The target is a DUF5689 domain-containing protein from Hymenobacter.

Target sequence: MFTSLLNKHTACAWLLPFLIILASCGSQDDKPEPTPQYVVKVKIISTDAGGLGAGGLVSITRLDKPRAVLLDASLPDNGIEEAETITSLKTGETVAVGLGFDKATTGSGIVPRTTSQLRGEIWVNGQLKASAELDRNTPSQNPDYPTNSARYTMGD

Starting minibinder sequence: DRIREFRFTATIRGVEVEVVMVVRFRGNNPNDYEILDVSASAPLSEKDADNLLFLFRIYRRLRERRRR

Backbone model:
Amino acid sequence: MFTSLLNKHTACAWLLPFLIILASCGSQDDKPEPTPQYVVKVKIISTDAGGLGAGGLVSITRLDKPRAVLLDASLPDNGIEEAETITSLKTGETVAVGLGFDKATTGSGIVPRTTSQLRGEIWVNGQLKASAELDRNTPSQNPDYPTNSARYTMGD
Amino acid sequence: DRIREFRFTATIRGVEVEVVMVVRFRGNNPNDYEILDVSASAPLSEKDADNLLFLFRIYRRLRERRRR
Repeated sequence: MFTSLLNKHTACAWLLPFLIILASCGSQDDKPEPTPQYVVKVKIISTDAGGLGAGGLVSITRLDKPRAVLLDASLPDNGIEEAETITSLKTGETVAVGLGFDKATTGSGIVPRTTSQLRGEIWVNGQLKASAELDRNTPSQNPDYPTNSARYTMGD
Repeated sequence: DRIREFRFTATIRGVEVEVVMVVRFRGNNPNDYEILDVSASAPLSEKDADNLLFLFRIYRRLRERRRR
């Protein structure tokens, strides 16, 4: 009884939730408990970021697997634009969202406006667990390219 | 699947760091890839590594523009 739920910019898309697999209190003492599954949604929201090369990158690290990119979004429009991706992760697995303005380099003459923002949100089972924002006042770890990021490890 | 190696320099917290990334691309979608290995000339925190992935994205886009 699974129905895929996708929100793909049409606003008409409707998704049913994933089947939740719950650890059962009735498990026998000599068996491992099932590892919980988490429904993870990552949203990237741009505001007034046209011309800045606004983008977002969502990655996951599954147990014993290399880090994989789930979404590489470019958000070129002014006003408000969104991108999102949905996945399922187990306890101990990690999701990260990276944000940047890839045209707002030092010396380019292109700077974020006071109203410009990128926001990344990590939602787990319908609850906001982590977020990051990038605007003109956000300290960047790279002086040439404004960036910020958030991450969350399932079961924290 | 194609495995490629990328070598670039990134400035992280005021320090220039030489980075080598080994990346596996799936199929014909250049945005569908896995990071098989990261080597850096200085230790990186988890947040540094997350930001580095976005810097890698920028590096690729700049390289593609210069090839024209």

All structures and binding effects described here come from computation, not from measurement.

The first candidate carries the binder mutations Glu34Asp + Leu53Gln. Versus the parent sequence, it is predicted to be a far weaker binder. In the parent, Glu34 on the binder's third strand rests against target Ala68, and Leu53 on its helix lies against target Leu57 and Val69. The candidate cannot be placed reliably on the target. A polar glutamine plausibly suits that hydrophobic patch poorly, but the shorter side chain at 34 may also contribute. Neither mutation is kept.

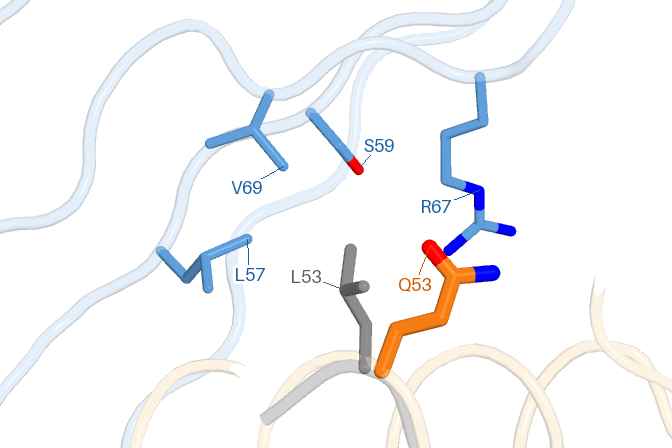
Leu53Gln laid onto the parent's pose, with the old side chain gray, the new one orange and target Leu57, Ser59, Arg67 and Val69 blue. Each close-up shows one of several predicted models, with close polar atoms joined by dashes; the text goes by what most predictions agree on, which may be fewer bonds.

Next comes Leu55Val, for which no appreciable effect on affinity is expected. On the binder's helix, leucine touches target Asn142 and Tyr145, whereas the shorter valine reaches only Tyr145. The contact with Asn142 therefore seems to add little. The parent sequence retains leucine.

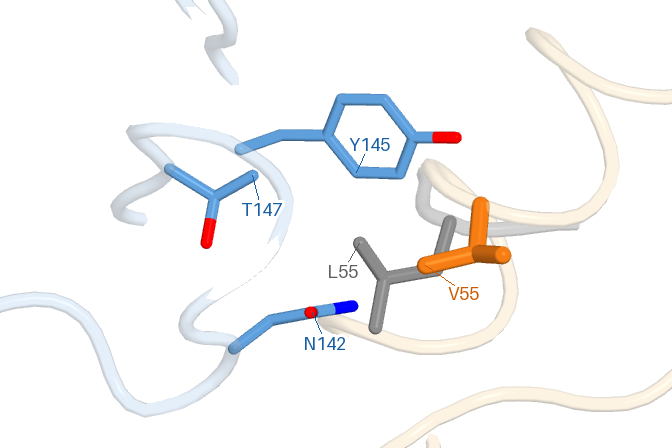
Leu55Val beside target Asn142, Tyr145 and Thr147.

With Asp32Arg + Arg61Lys, predicted binding moves upward. Asp32, in a binder loop, only grazes target Val69, while arginine lies against target Leu70 and forms a salt bridge with Glu84. On the helix, Arg61 gives up its salt bridge to target Asp72, and the lysine merely brushes Ser74 and Asp102. Binder Asn31 gains a backbone hydrogen bond to target Asp72, although binder Lys47 and Asn51 lose hydrogen bonds. The new charge pair is an attractive explanation, but neither mutation is tested alone. Both enter the parent sequence.

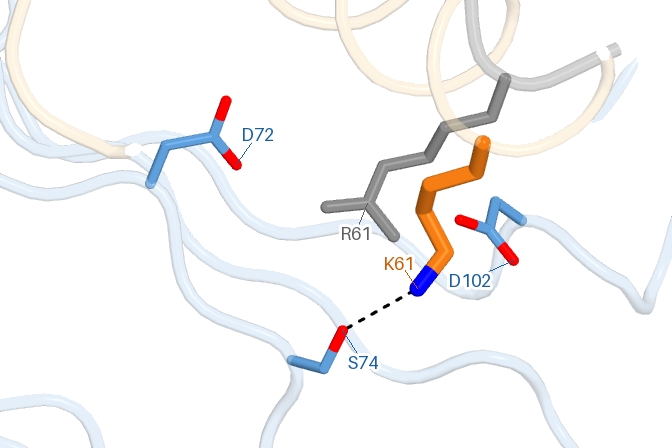
Arg61Lys with target Asp72, Ser74 and Asp102.

If Arg32Glu + Arg57Tyr is made, binding is predicted to be much poorer. Glu32 still touches target Leu70 but cannot pair with the similarly charged Glu84. Arg57, on the binder's helix, lies against target Gly55, Leu57 and Asp72, forms salt bridges with Asp72 and Asp102, and donates a hydrogen bond to the Ala73 backbone. Tyrosine keeps only the packing against Gly55 and Asp72, and the binder shifts on the target. Removing positive charges that face acidic residues probably accounts for the loss, and the parent stands.

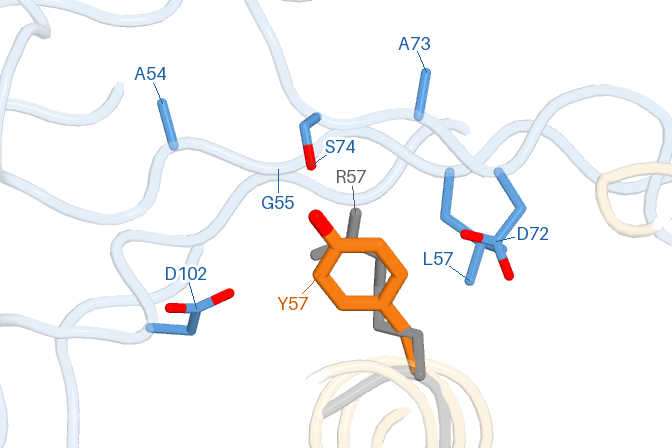
Arg57Tyr near target Gly55, Leu57, Asp72, Ala73 and Asp102, with the old binder laid onto the new pose.

Compared with the parent sequence, the Glu46Lys + Asp50Glu candidate is expected to bind far more weakly. Both positions lie early in the binder's helix, where Glu46 just reaches target Arg151 and Asp50 forms salt bridges with target Arg67 and Arg151. No dependable binding geometry emerges for the candidate. Lysine may be repelled by these arginines, or the longer glutamate may meet them at an awkward angle. The pair is set aside.

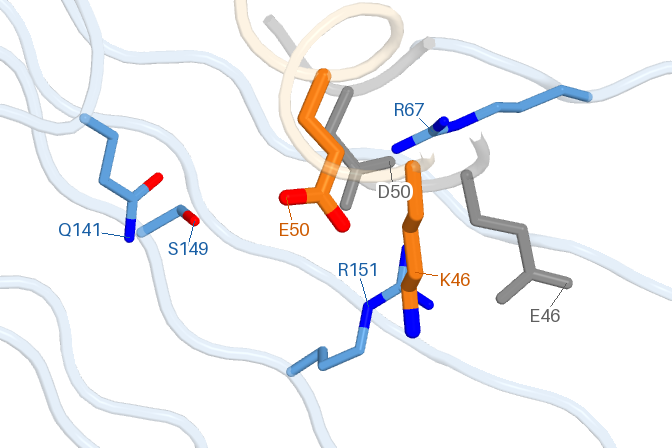
Glu46Lys + Asp50Glu laid onto the parent's pose, with target Arg67, Gln141, Ser149 and Arg151.

The computed effect of Asn31Thr + Arg57Leu on affinity is strongly detrimental. In the parent, binder Asn31 pairs its backbone with that of target Asp72, and binder Arg57 engages both Asp72 and Asp102. The candidate's position on the target is uncertain, so its contacts cannot be trusted. Leucine cannot supply arginine's salt bridges, which is a likely cause, though a cost from threonine is not excluded. Neither is carried forward.

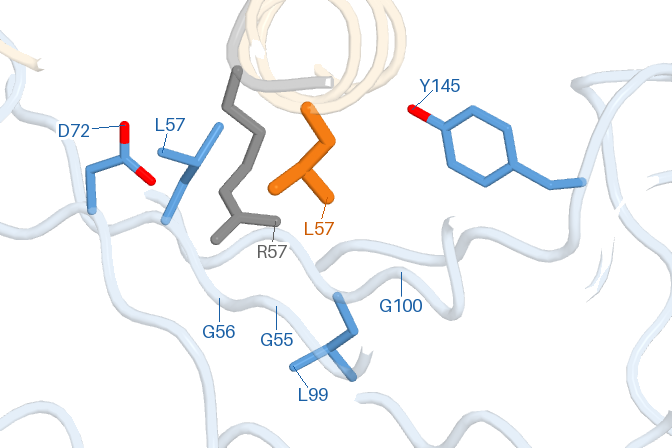
Arg57Leu among target Gly55, Leu57, Asp72, Gly100 and Tyr145.

Asp50Lys sends predicted binding sharply downward. The binder's aspartate pairs with target Arg67 and Arg151, and with lysine in its place no convincing complex is found. Because this mutation is made alone, the loss belongs to position 50. The natural inference is repulsion between a new positive charge and two existing ones. Asp50 stays.

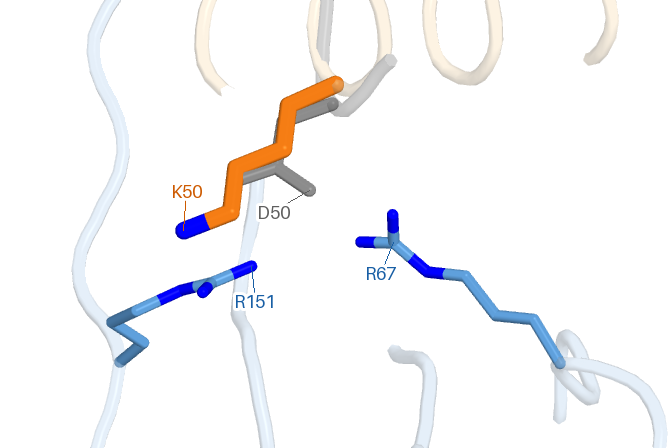
Asp50Lys laid onto the parent's pose beside target Arg67 and Arg151.

If Tyr33Met + Lys47Gln is introduced, binding is expected to be poorer. Methionine preserves the binder strand's backbone hydrogen bond and packing with target Val69, but loses tyrosine's packing and hydrogen bond with Asp72. Binder Asn31 also loses its backbone bond to that aspartate. On the helix, Gln47 trades lysine's contact with target Gln141 for a hydrogen bond to Ser149. A looser hold around Asp72 may explain the decline, although the two mutations are not separated. The parent is unchanged.

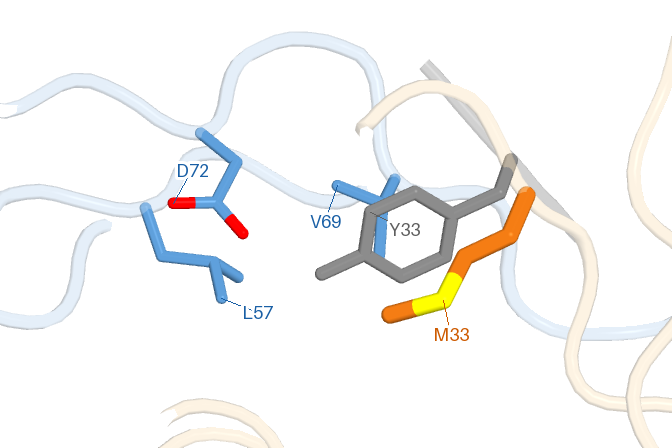
Tyr33Met with target Leu57, Val69 and Asp72.

The Arg24Lys candidate is modelled as about as good a binder as the parent sequence. Position 24 lies on the binder's second strand, and neither side chain makes a lasting contact with the target. A substitution that preserves charge in such a place has little to disturb. It is not adopted.

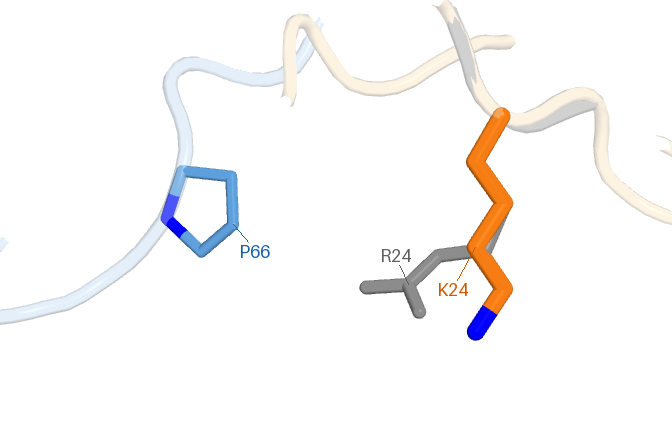
Arg24Lys with target Pro66.

For Leu53Ala + Lys61Arg, the predicted effect on affinity is detrimental. Binder Leu53 covers target Leu57, Arg67 and Val69, whereas alanine's methyl group reaches only Leu57. Arginine at binder position 61 recovers its salt bridge with target Asp72, yet the candidate still falls behind. Lost packing at 53 would fit the earlier result with glutamine, but neither candidate isolates that position. The parent keeps Leu53 and Lys61.

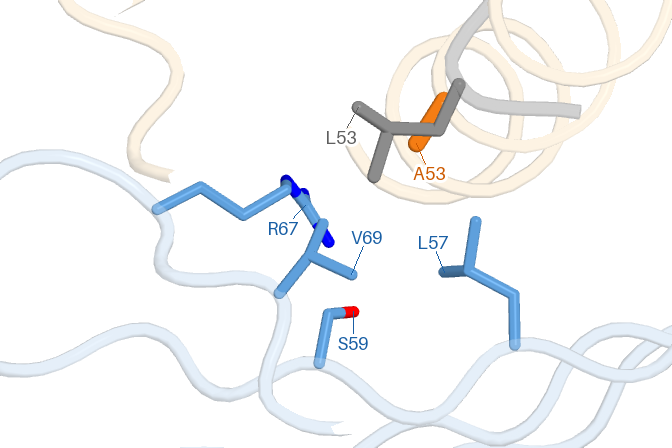
Leu53Ala facing target Leu57, Ser59, Arg67 and Val69.

With Glu34Arg + Glu46Ser, computed binding falls steeply. Binder Arg34 rests against target Ala68 as glutamate does, and Ser46 makes a hydrogen bond to target Arg151, which Glu46 only skims. These contacts do not explain so large a loss. One possibility is that exchanging two acidic residues for a basic and a neutral one suits the target's nearby arginines poorly. Both glutamates remain.

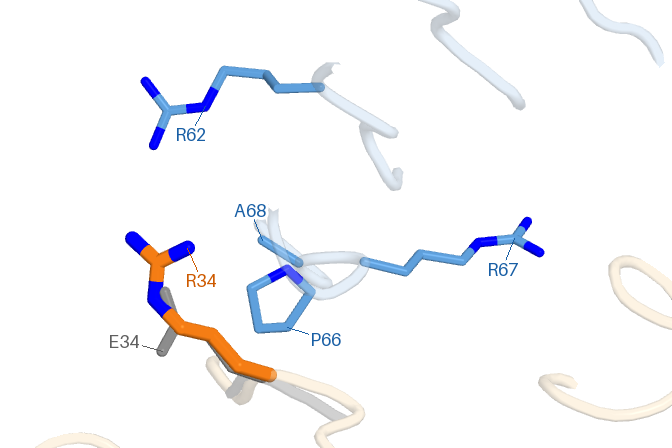
Glu34Arg near target Arg62, Pro66, Arg67 and Ala68.

If Asn31Ser is made, predicted binding is comparable to the parent's. Serine in this binder loop keeps the backbone pairing and packing with target Asp72 and adds a hydrogen bond to its backbone. Binder Lys61 also gains a salt bridge with target Asp102. The additions bring no clear benefit, a reminder that extra polar contacts must repay the cost of displacing water. Asn31 is retained.

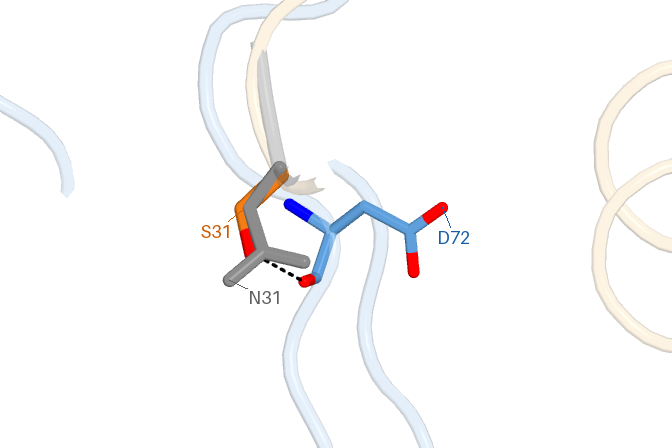
Asn31Ser beside target Asp72.

Versus the parent sequence, the Arg57Trp candidate is predicted to be the weaker binder. The indole ring lies against target Gly55, Leu57 and Gly100 and donates a hydrogen bond to Asp72, but the salt bridges from this position and its bond to the Ala73 backbone disappear. Binder Phe54 and Leu55 also lose contact with target Tyr145. The site appears to prefer a positive charge, and the bulky ring may unsettle its neighbours. The mutation is dropped.

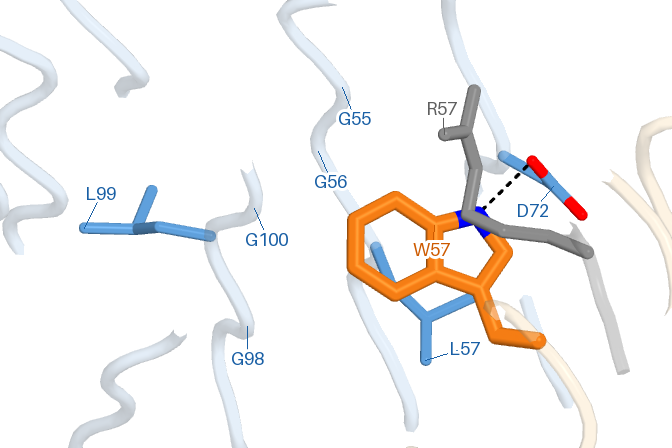
Arg57Trp among target Gly55, Leu57, Asp72 and Gly100.

The expected effect of Arg57Lys on affinity is beneficial. Lysine preserves the packing against target Gly55, Leu57 and Asp72, the salt bridge with Asp72 and the hydrogen bond to the Ala73 backbone. It no longer pairs with target Asp102, which binder Lys61 now takes up. Giving each aspartate its own lysine may be more favorable than sharing one arginine between them. Lys57 joins the parent sequence.

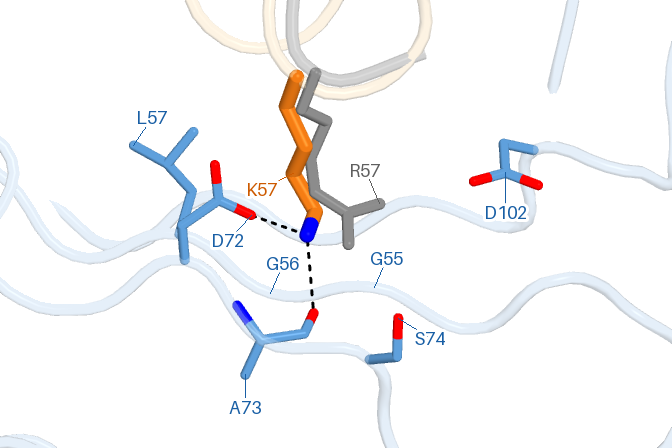
Arg57Lys with target Gly55, Leu57, Asp72, Ala73 and Asp102.

Thr11Val + Leu62Lys leaves predicted binding roughly level. On the binder's first strand, threonine lightly touches target Asn142 and Asp144, while valine settles against Asn142 and bonds to it through its backbone. On the helix, Lys62 forms a hydrogen bond to target Tyr145, where leucine has no regular partner. Elsewhere, binder Lys47 gains hydrogen bonds, but Asn31, Leu53 and Phe54 each give up some contact. The gains and losses seem to cancel, and the parent stands.

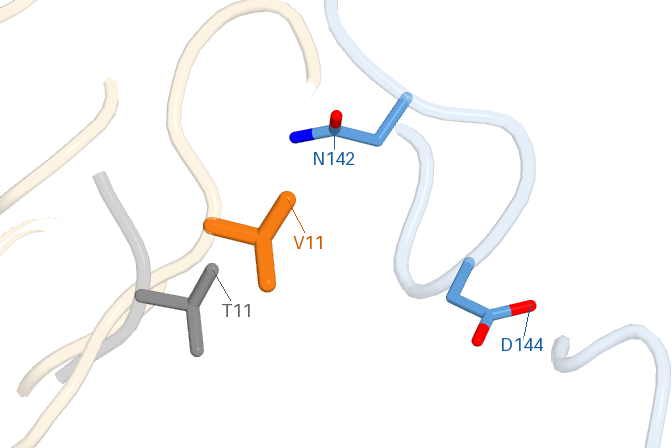
Thr11Val beside target Asn142 and Asp144.

If Ser39Lys + Ala42Arg is made, binding is expected to stay much the same. These positions, on the binder's third strand and the following loop, have no persistent target contact before or after mutation. Added positive charge thus seems tolerated where it does not meet the target. Neither mutation is taken forward.

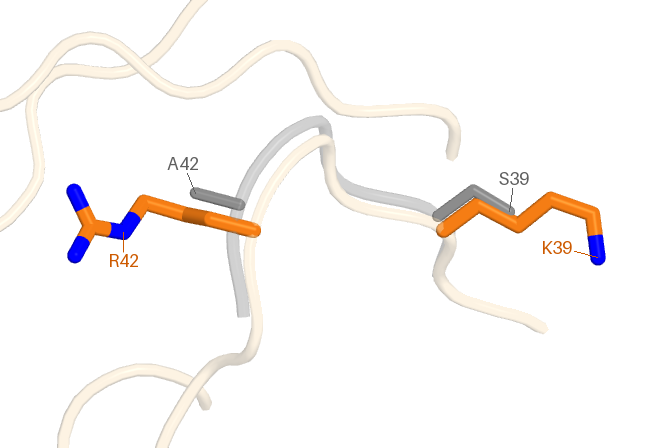
Ser39Lys + Ala42Arg, with no target residue close enough to be drawn.

Against the parent sequence, a candidate carrying Glu34Arg alone is computed to be the weaker binder. Contact with target Ala68 survives, but the new arginine sits close to target Arg62, which suggests repulsion. The decline is smaller than with Glu34Arg + Glu46Ser. That hints at a separate cost for the serine, although the parent has changed between the two comparisons. Glu34 stays.

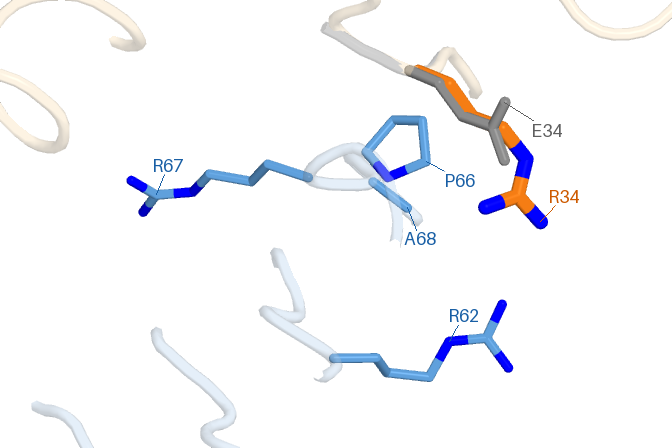
Glu34Arg with target Arg62, Pro66, Arg67 and Ala68.

For Asp50Trp, essentially no effect on affinity is predicted. The binder gives up this position's salt bridges with target Arg67 and Arg151, and the indole instead packs against both arginines and Ala96. Aromatic rings can interact favorably with arginine, so this packing plausibly replaces what the charge provides. Read alongside Asp50Lys, the result suggests that the site can do without a negative charge but resists a positive one. The parent keeps aspartate.

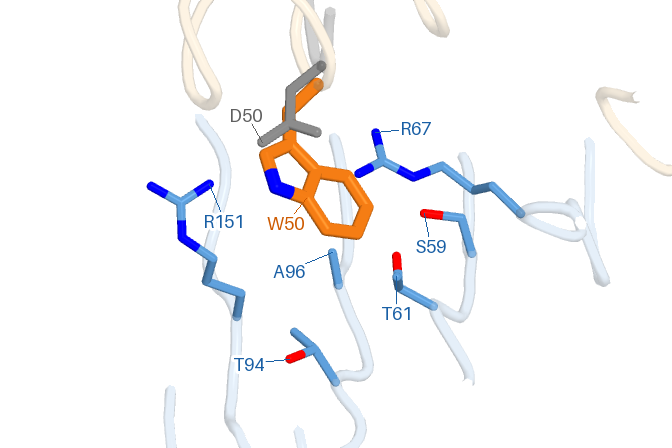
Asp50Trp among target Ser59, Thr61, Arg67, Thr94, Ala96 and Arg151.

The best design overall carries Asp32Arg + Arg57Lys + Arg61Lys. It is predicted to bind far better than the starting minibinder, and its interface is modelled with confidence.

Final sequence: DRIREFRFTATIRGVEVEVVMVVRFRGNNPNRYEILDVSASAPLSEKDADNLLFLFKIYRKLRERRRR

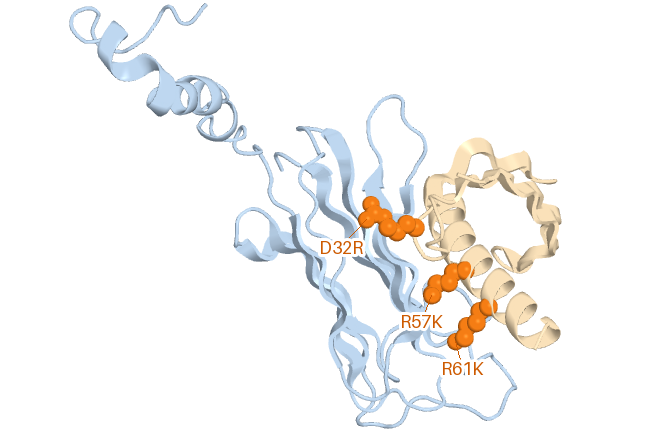
The final complex, with the target pale blue, the binder pale orange and the side chains changed by Asp32Arg + Arg57Lys + Arg61Lys as orange spheres.

The predictions favor a binder that lays a strand along the target's own and presses a helix onto the adjoining surface. Binder Asn31, Tyr33 and Ile35 pair their backbones with target Asp72, Val69 and Arg67, respectively. Position 31 accepts serine, while 33 appears best served by a tyrosine that also bonds to Asp72. On the helix, a substantial hydrophobic side chain at 53 covers target Leu57 and Val69. Binder Phe54 lies over target Gly55, Gly98 and Gly100, and binder Ile58 meets Tyr145, although neither is tested by mutation. Leucine and valine both serve at binder position 55.

The favored charges follow the local surface. The target's acidic residues are met by basic ones, with binder Arg32 at Glu84, Lys57 and Arg60 at Asp72, and Lys61 at Asp102. At 57, lysine is preferred to arginine, and arginine to tryptophan. Near target Arg62, Arg67 and Arg151, the predictions instead favor binder Glu34, Glu46 and Asp50, with tryptophan a comparable alternative at 50. They argue against positive charge at 34 or 50 and against an uncharged residue at 57. Less directly, since the evidence comes from paired mutations, they also discourage a small or polar residue at 53 and removal of the acid at 46.